# Minibinder design against nucleoside 2-deoxyribosyltransferase

Target sequence: MIKSAMKIYLAIKFHDDFSNKKLIEDISNVLVSSGNKVTVMARDYEKWGETKFSPDELMKLTFKITEESDLLLVEFSEKGVGLGIEAGYAYAKGIPIIVIAKTGSDISNTMQGVAKKVIFYNNPEELGSNEVLNKK

Starting binder sequence: FEDQKDLIIFMKAAIGFFEEELEDDDADLEDIEEAFEFAEAVLDMIEEAMKKNSSVEELIPDLDDEIEELMGRIEAKIEEMKSN

Computed backbone of the complex, before any changes:
Amino acid sequence: MIKSAMKIYLAIKFHDDFSNKKLIEDISNVLVSSGNKVTVMARDYEKWGETKFSPDELMKLTFKITEESDLLLVEFSEKGVGLGIEAGYAYAKGIPIIVIAKTGSDISNTMQGVAKKVIFYNNPEELGSNEVLNKK
Amino acid sequence: FEDQKDLIIFMKAAIGFFEEELEDDDADLEDIEEAFEFAEAVLDMIEEAMKKNSSVEELIPDLDDEIEELMGRIEAKIEEMKSN
């Protein structure tokens, strides 16, 4: 199978106590190992909390990143209006949206309505072999 | 937004997410306060789009009213939660 490289914007809530920093890095690393280029707001722009953006600044920046991406990948194990706004923008602009979430997560009706696919996982490694995430 | 259709699609999705947040029993005060901040940002985007393209205002004259009403509902929820 020939994998096609994609520019993926990984949208995921970041906790200031760093409790999910490893999860974010694990997901990003799996996607990069599959040949993709991954952007994460918390890591690449907020620098794990060193830089703070207002909601207005975040929207403008994430909208620009989304337009430049081939895929918006939303990790929706934890709901958030910010994640929803980013998904709504991607939907309006025709950028494909895939949602990933821990098995058992409750995915809102609106998010299901804008997502191309919802994928449940237990361990981030599972995402590396998922054909939907690794198709062009 | 270059196309008023894109703005309408975005707005309908955004309203859906705001409404879901208001109905979420597990949302805490910080979550609802964040929702208000995003609603303000969305309203600013709508107003800017209406200034740049009078066709947006002509075709959807009440679009900003929907977000303003939603912001009022969010603000009322914040006051209720602070009064616990």

Every structure here is predicted, and every binding outcome is computed from those structures rather than measured.

## 1. Variant p.Asp31Glu

The edit p.Asp31Glu leaves the prediction essentially level with the template, meaning the best design so far, here the starting binder. In the binder's second helix, Asp31 forms a salt bridge with target Lys13. The longer glutamate keeps both the charge and the bridge. The template stays as it is.

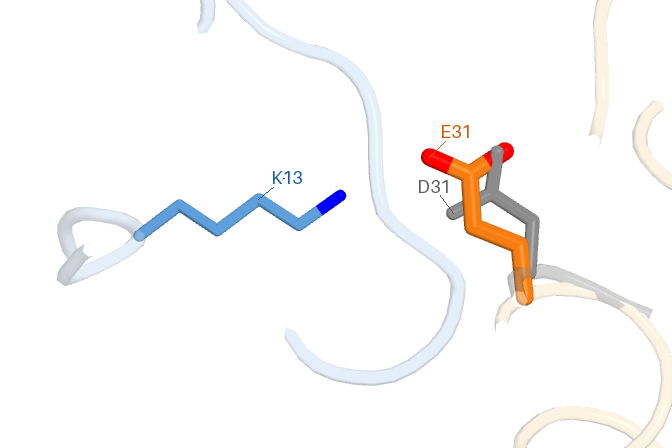
Close-up of p.Asp31Glu near target Lys13, with the old side chain in gray, the new one in orange and target residues in blue. These views use one predicted model apiece and draw its polar contacts as dashes; the text follows the consensus of the predictions, so the two can differ.

## 2. Variant p.Phe17Leu, p.Glu21Pro

Together, p.Phe17Leu and p.Glu21Pro bring a large predicted loss. In the template's first helix, Phe17 rests against target Gly84, Thr110 and Met111, and Glu21 against target Val81. The variant cannot be placed reliably on the target, so its contacts are unknown. Leucine may underfill the ring's space, and proline may disrupt the helix, but the effects cannot be separated.

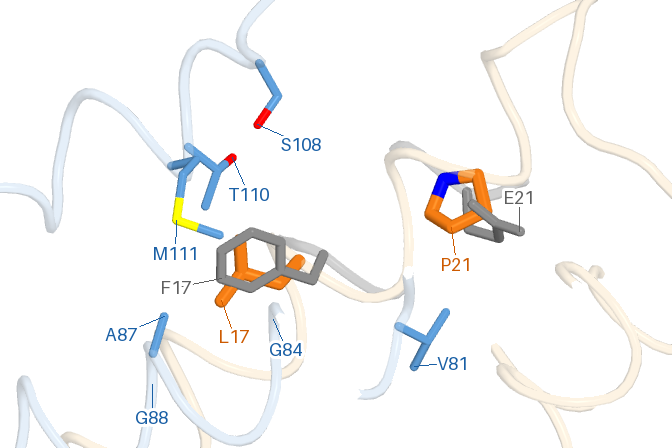
Close-up of p.Phe17Leu and p.Glu21Pro, with target residues including Val81, Gly84, Thr110 and Met111.

## 3. Variant p.Ala35Tyr

With p.Ala35Tyr, the design comes out behind in the prediction. Ala35, in the binder's second helix, only grazes target Val81, whereas tyrosine presses against it. Binder Phe17 also gains target Ala87, and binder Phe38 gains target Ile85. These added contacts do not explain the loss, and alanine stays.

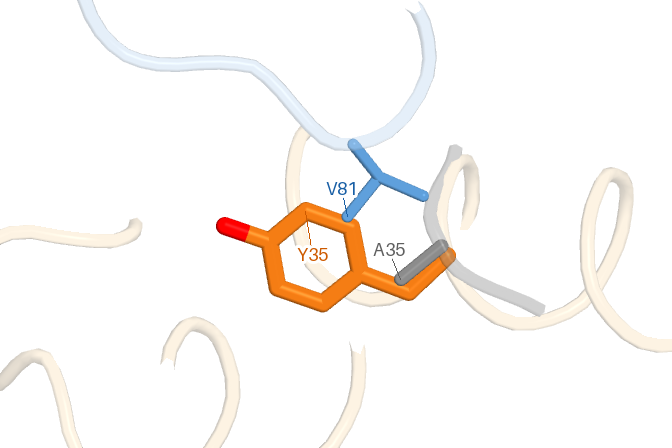
Close-up of p.Ala35Tyr beside target Val81.

## 4. Variant p.Phe38Asp, p.Met45Asp

The pair p.Phe38Asp and p.Met45Asp ranks lower than the template. On the binder's second helix, Phe38 covers target Pro55, Met59, Val81 and Gly82. Asp38 retains Val81 and hydrogen-bonds to the Gly82 backbone, while binder Val42 picks up target Ile85.

Binder Met45 lies against target Met59 and Phe63, but Asp45 gives these up and sits near the target's negatively charged Asp56. Trading hydrophobic contact for repulsion is a plausible cost, though neither edit is tested alone.

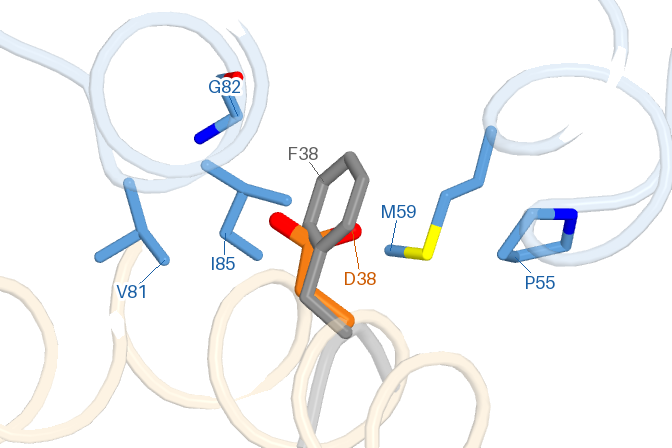
Close-up of p.Phe38Asp with target Pro55, Met59, Val81, Gly82 and Ile85.

## 5. Variant p.Glu20His

On its own, p.Glu20His gives a predicted loss. Glu20, in the binder's first helix, nestles against target Thr110 and hydrogen-bonds to Ser108, Thr110 and the Thr110 backbone. Histidine merely leans on Ser108. A carboxylate can accept several hydrogen bonds at once, which probably suits this hydroxyl-rich site better than a ring does.

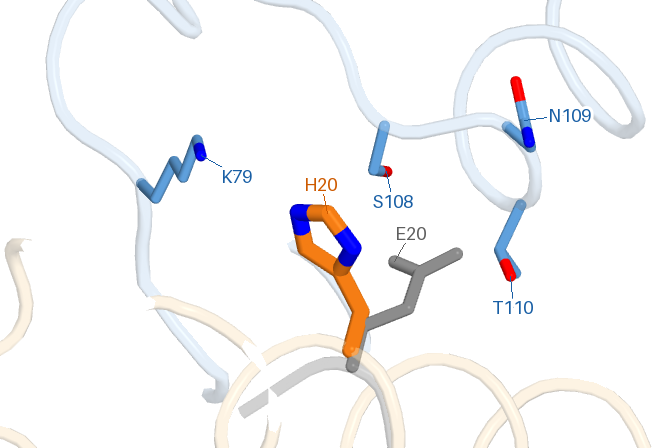
Close-up of p.Glu20His with target Lys79, Ser108, Asn109 and Thr110.

## 6. Variant p.Glu21Gln

The edit p.Glu21Gln comes out ahead in the prediction. Both side chains reach from the binder's first helix to target Val81, and in the variant binder Ala35 also settles against Val81 while binder Val42 meets target Ile85. A neutral amide may be easier than a charge to hold beside this hydrophobic patch. The template now carries Gln21.

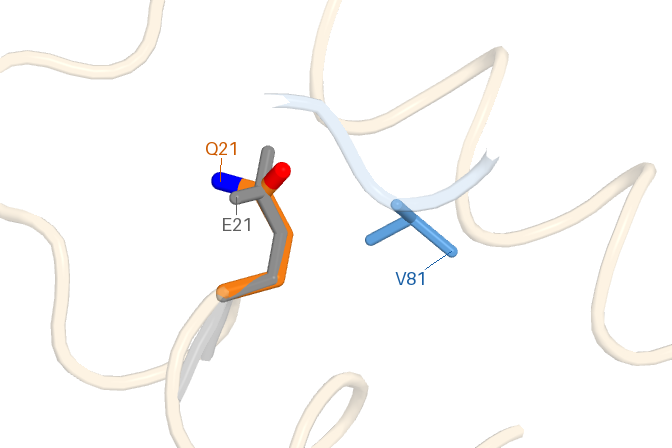
Close-up of p.Glu21Gln beside target Val81.

## 7. Variant p.Ala35Leu, p.Glu37Arg

A predicted loss follows p.Ala35Leu with p.Glu37Arg, both in the binder's second helix. Leu35 touches target Val81 as alanine does, but binder Gln21 loses its contact there. Arg37 only brushes target Pro55, against which Glu37 rests. Leucine may crowd the space around Val81, although the charge reversal could also be responsible. Neither edit is kept.

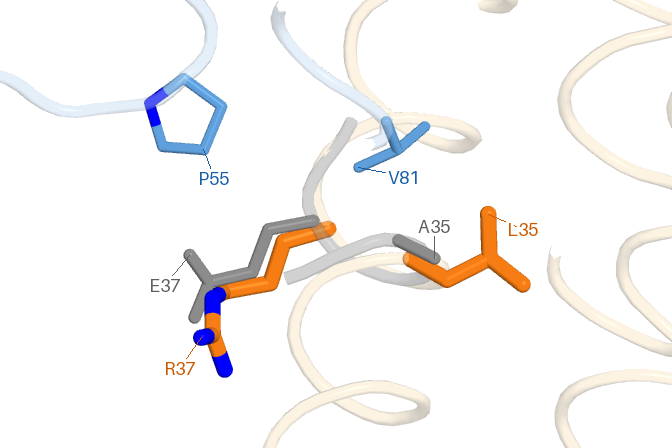
Close-up of p.Ala35Leu and p.Glu37Arg with target Pro55 and Val81.

## 8. Variant p.Phe18Tyr, p.Met45Ile

Combining p.Phe18Tyr and p.Met45Ile ranks far lower than the template. In the binder's first helix, Tyr18 preserves phenylalanine's contacts with target Val81 and Ile85. In the second, Ile45 keeps target Phe63 but loses Met59. Binder Phe38 also leaves target Val81, and binder Asp44 approaches the like-charged target Asp56. Branched isoleucine may seat this helix less well than flexible methionine, but this variant cannot assign the loss to one edit.

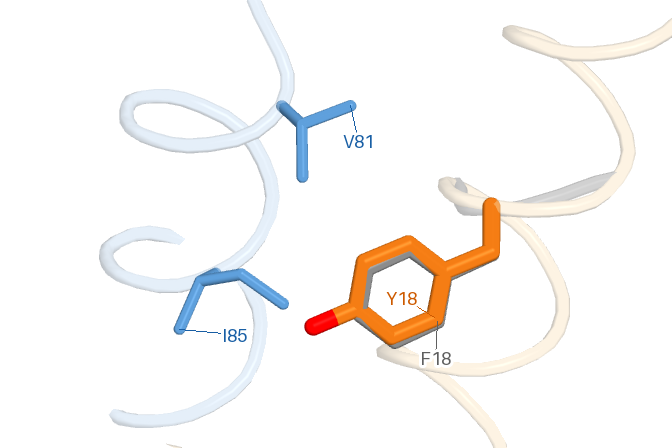
Close-up of p.Phe18Tyr with target Val81 and Ile85.

## 9. Variant p.Phe1Trp, p.Glu20Leu

The edits p.Phe1Trp and p.Glu20Leu fall far behind in the prediction. At the binder's N-terminus, Trp1 keeps phenylalanine's contact with target Tyr89 and adds Lys93. Leu20 touches target Ser108, but its side chain cannot make glutamate's hydrogen bonds, and binder Val42 loses target Ile85. Given the histidine result, the missing hydrogen bonds are a likely contributor.

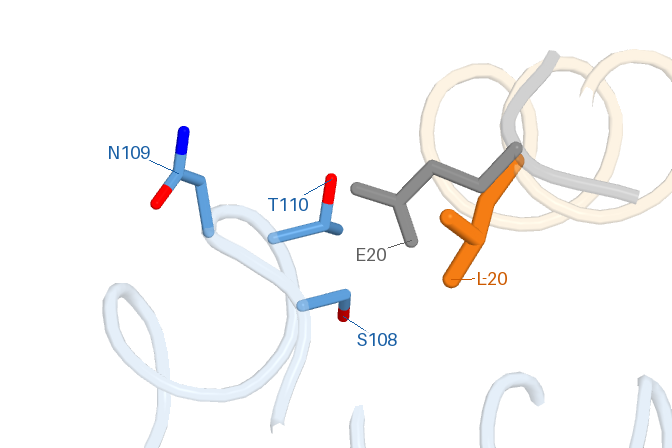
Close-up of p.Glu20Leu with target Ser108, Asn109 and Thr110.

## 10. Variant p.Phe1Ala, p.Glu20Ile

For p.Phe1Ala with p.Glu20Ile, the predicted loss is large. The model finds no dependable binding arrangement, so new contacts cannot be read. Alanine removes the ring that meets target Tyr89, and isoleucine removes the carboxylate that engages target Ser108 and Thr110. The result fits a need for Glu20, without isolating it.

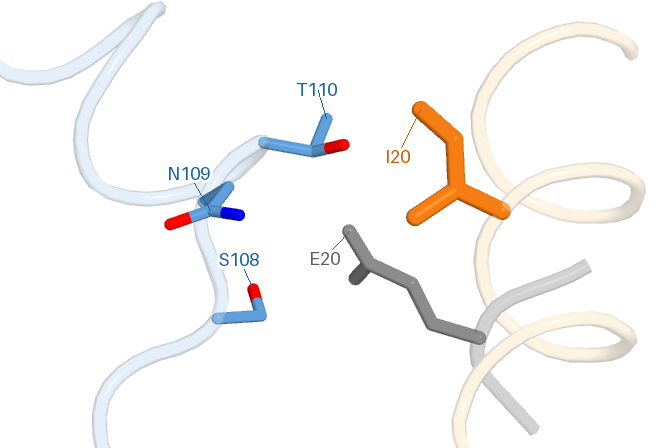
Close-up of p.Glu20Ile with target Ser108, Asn109 and Thr110.

## 11. Variant p.Asp6Glu

Here p.Asp6Glu ranks lower than the template. Asp6, early in the binder's first helix, forms a salt bridge with target Lys93. Glutamate keeps the bridge and also lies along the lysine. Elsewhere, binder Ala35 loses target Val81 and binder Ala41 loses target Asp56. The local contacts do not explain the loss, which may reflect a small shift of this template's second helix.

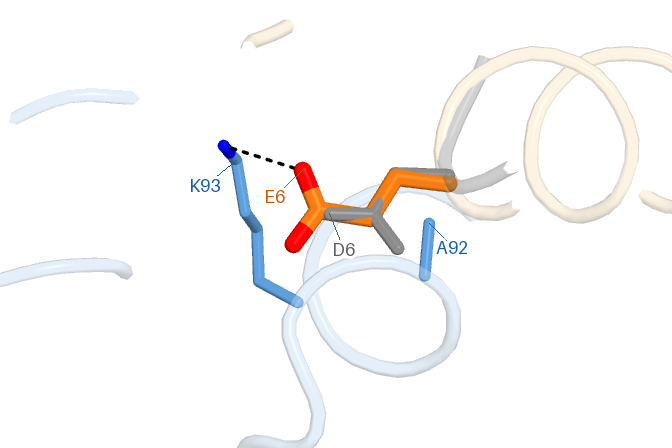
Close-up of p.Asp6Glu with target Ala92 and Lys93.

## 12. Variant p.Asp6Leu, p.Ile9Trp

Pairing p.Asp6Leu with p.Ile9Trp produces a large predicted loss. Binder Leu6 touches target Tyr89, Ala92 and Lys93 but forfeits the salt bridge. A helical turn along, Trp9 meets target Tyr91 and Ala92 just as isoleucine does, while binder Val42 loses target Ile85. The missing charge, the bulky ring or both could be to blame.

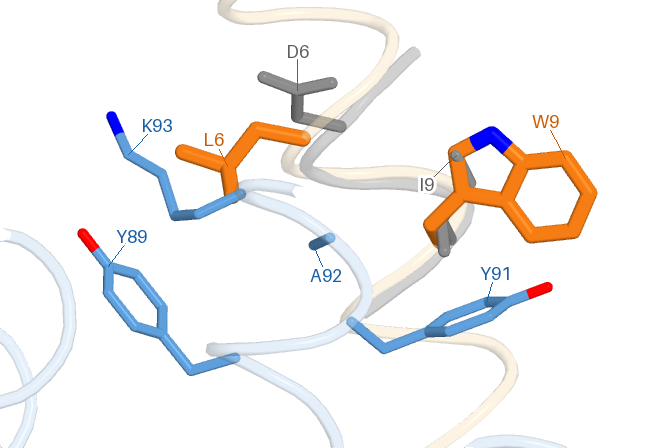
Close-up of p.Asp6Leu and p.Ile9Trp with target Tyr89, Tyr91, Ala92 and Lys93.

## 13. Variant p.Phe1Met, p.Ile9Thr

Together, p.Phe1Met and p.Ile9Thr yield a predicted gain. Binder Met1 leaves target Tyr89 and only skims Ala92, while the smaller Thr9 retains target Tyr91 and Ala92. Target Ile85 now meets binder Phe38 instead of Val42. These contacts offer no clear explanation, though they suggest that neither edited position needs a large ring. Both edits enter the template.

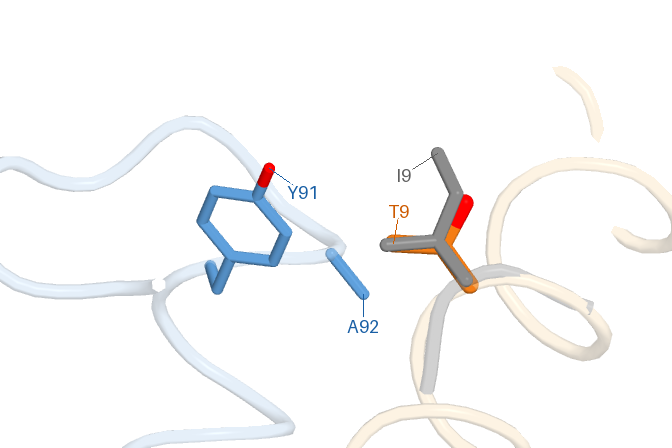
Close-up of p.Ile9Thr with target Tyr91 and Ala92.

## 14. Variant p.Gly16Ser, p.Asp31Gln

With p.Gly16Ser and p.Asp31Gln, the ranking hardly moves. Gly16, in the binder's first helix, scarcely reaches target Thr110, whereas serine sits against it and forms a hydrogen bond. Binder Gln31 drops the salt bridge to target Lys13 and just grazes Lys79, and binder Asp6 adds close contact with target Lys93. The new bond may offset the lost bridge, or both may matter little. The template is unchanged.

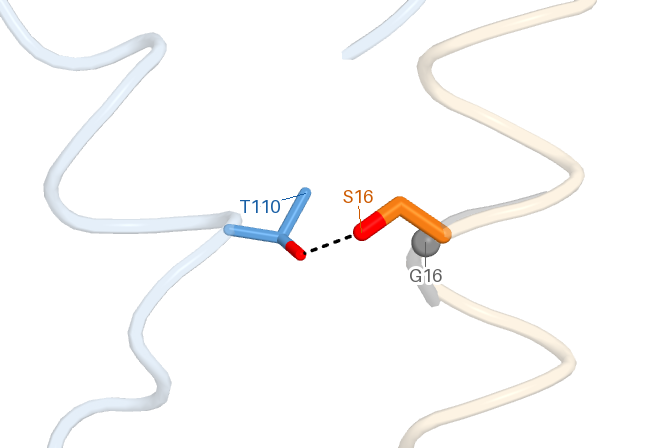
Close-up of p.Gly16Ser beside target Thr110.

## 15. Variant p.Asp6Glu

On the template carrying Met1 and Thr9, p.Asp6Glu comes out about even in the prediction. Like Asp6, Glu6 touches target Ala92 and forms the salt bridge with Lys93. It also lies along that lysine, and binder Glu20 gains a hydrogen bond to the target's Asn109 backbone. The contrast with variant 11 suggests that the cost of the longer side chain depends on its surroundings. Asp6 remains.

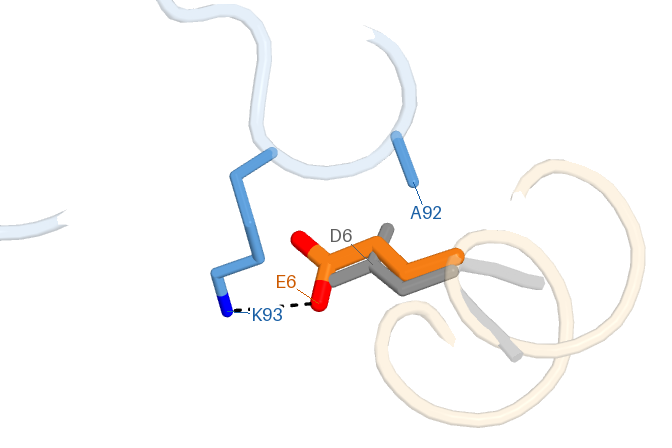
Close-up of p.Asp6Glu with target Ala92 and Lys93.

## 16. Variant p.Phe18Tyr, p.Phe38Asp

The combination of p.Phe18Tyr and p.Phe38Asp ranks higher than the template. Binder Tyr18 keeps target Val81 and Ile85. Binder Asp38 also holds these but gives up Pro55, Met59 and Gly82, while binder Val42 regains target Ile85. The contacts do not readily explain the gain.

Each edit appears in an earlier losing variant, paired there with a replacement of Met45. That points toward position 45 as the earlier problem, although the template has also changed. Both edits are carried forward.

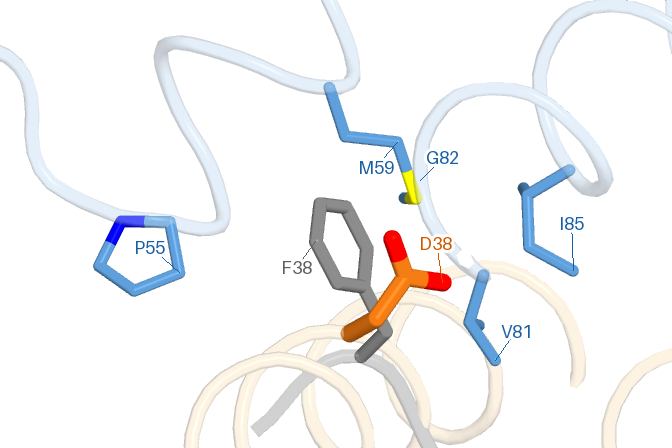
Close-up of p.Phe38Asp with target Pro55, Met59, Val81, Gly82 and Ile85.

## 17. Variant p.Ala35Ser, p.Met45Ile

The edits p.Ala35Ser and p.Met45Ile leave the design far behind in the prediction. Binder Ser35 nearly loses alanine's contact with target Val81. Binder Ile45 touches target Met59 and Phe63, where methionine now touches only Phe63, yet binder Asp38 loses target Val81 and Ile85. As in variant 8, isoleucine may unsettle the second helix, though the polar serine could contribute. Neither edit is kept.

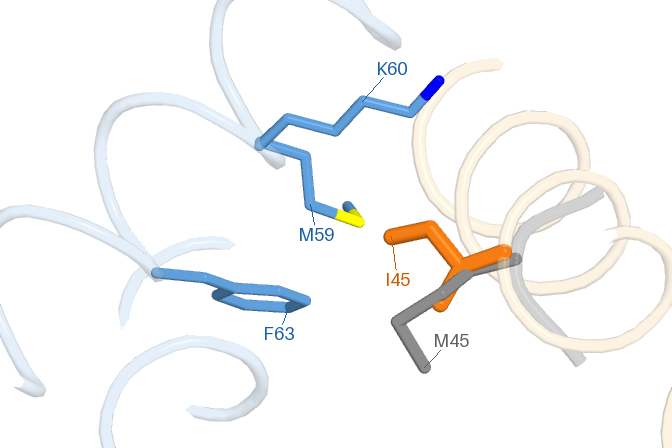
Close-up of p.Met45Ile with target Met59, Lys60 and Phe63.

## The final design and what the target wants

The best design overall is variant 16, which carries p.Phe1Met, p.Ile9Thr, p.Phe18Tyr, p.Glu21Gln and p.Phe38Asp. It ranks far higher than the starting binder, and its interface is predicted with confidence.

Final binder sequence: MEDQKDLITFMKAAIGFYEEQLEDDDADLEDIEEAFEDAEAVLDMIEEAMKKNSSVEELIPDLDDEIEELMGRIEAKIEEMKSN

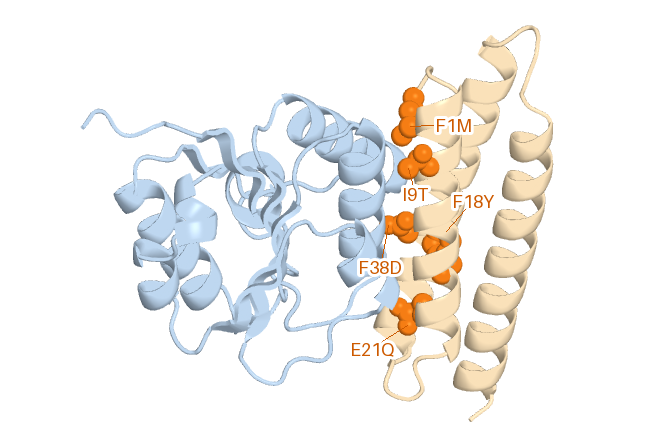
The whole final complex, with the target in pale blue, the binder in pale orange and side chains that differ from the start as orange spheres.

The predictions favor a first helix that presents aromatic rings to the target's hydrophobic surface. Binder Phe10, never edited, covers target Phe63, Ile85, Gly88 and Tyr89. Binder Phe17 meets target Gly84, Thr110 and Met111, and binder Tyr18 meets target Val81 and Ile85. Beside these rings, the predictions favor Glu20 for hydrogen bonds to target Ser108 and Thr110, neutral Gln21 against target Val81, and an acid at position 6 for target Lys93. Met1 and Thr9 are favored as a pair near target Ala92.

On the binder's second helix, the predictions favor small Ala35 beside target Val81 and flexible Met45 against target Phe63, although position 45 is only ever changed alongside another edit. Ala41 and Val42 add contact with target Met59. Position 38 accepts aspartate in combination with Tyr18, and position 31 appears tolerant.

The edits to avoid, on these predictions, are replacements of Glu20 or Met45, bulk at position 35 and, less certainly, proline at 21 or large hydrophobic residues at 6 and 9. Extra contact alone does not reliably bring a predicted gain.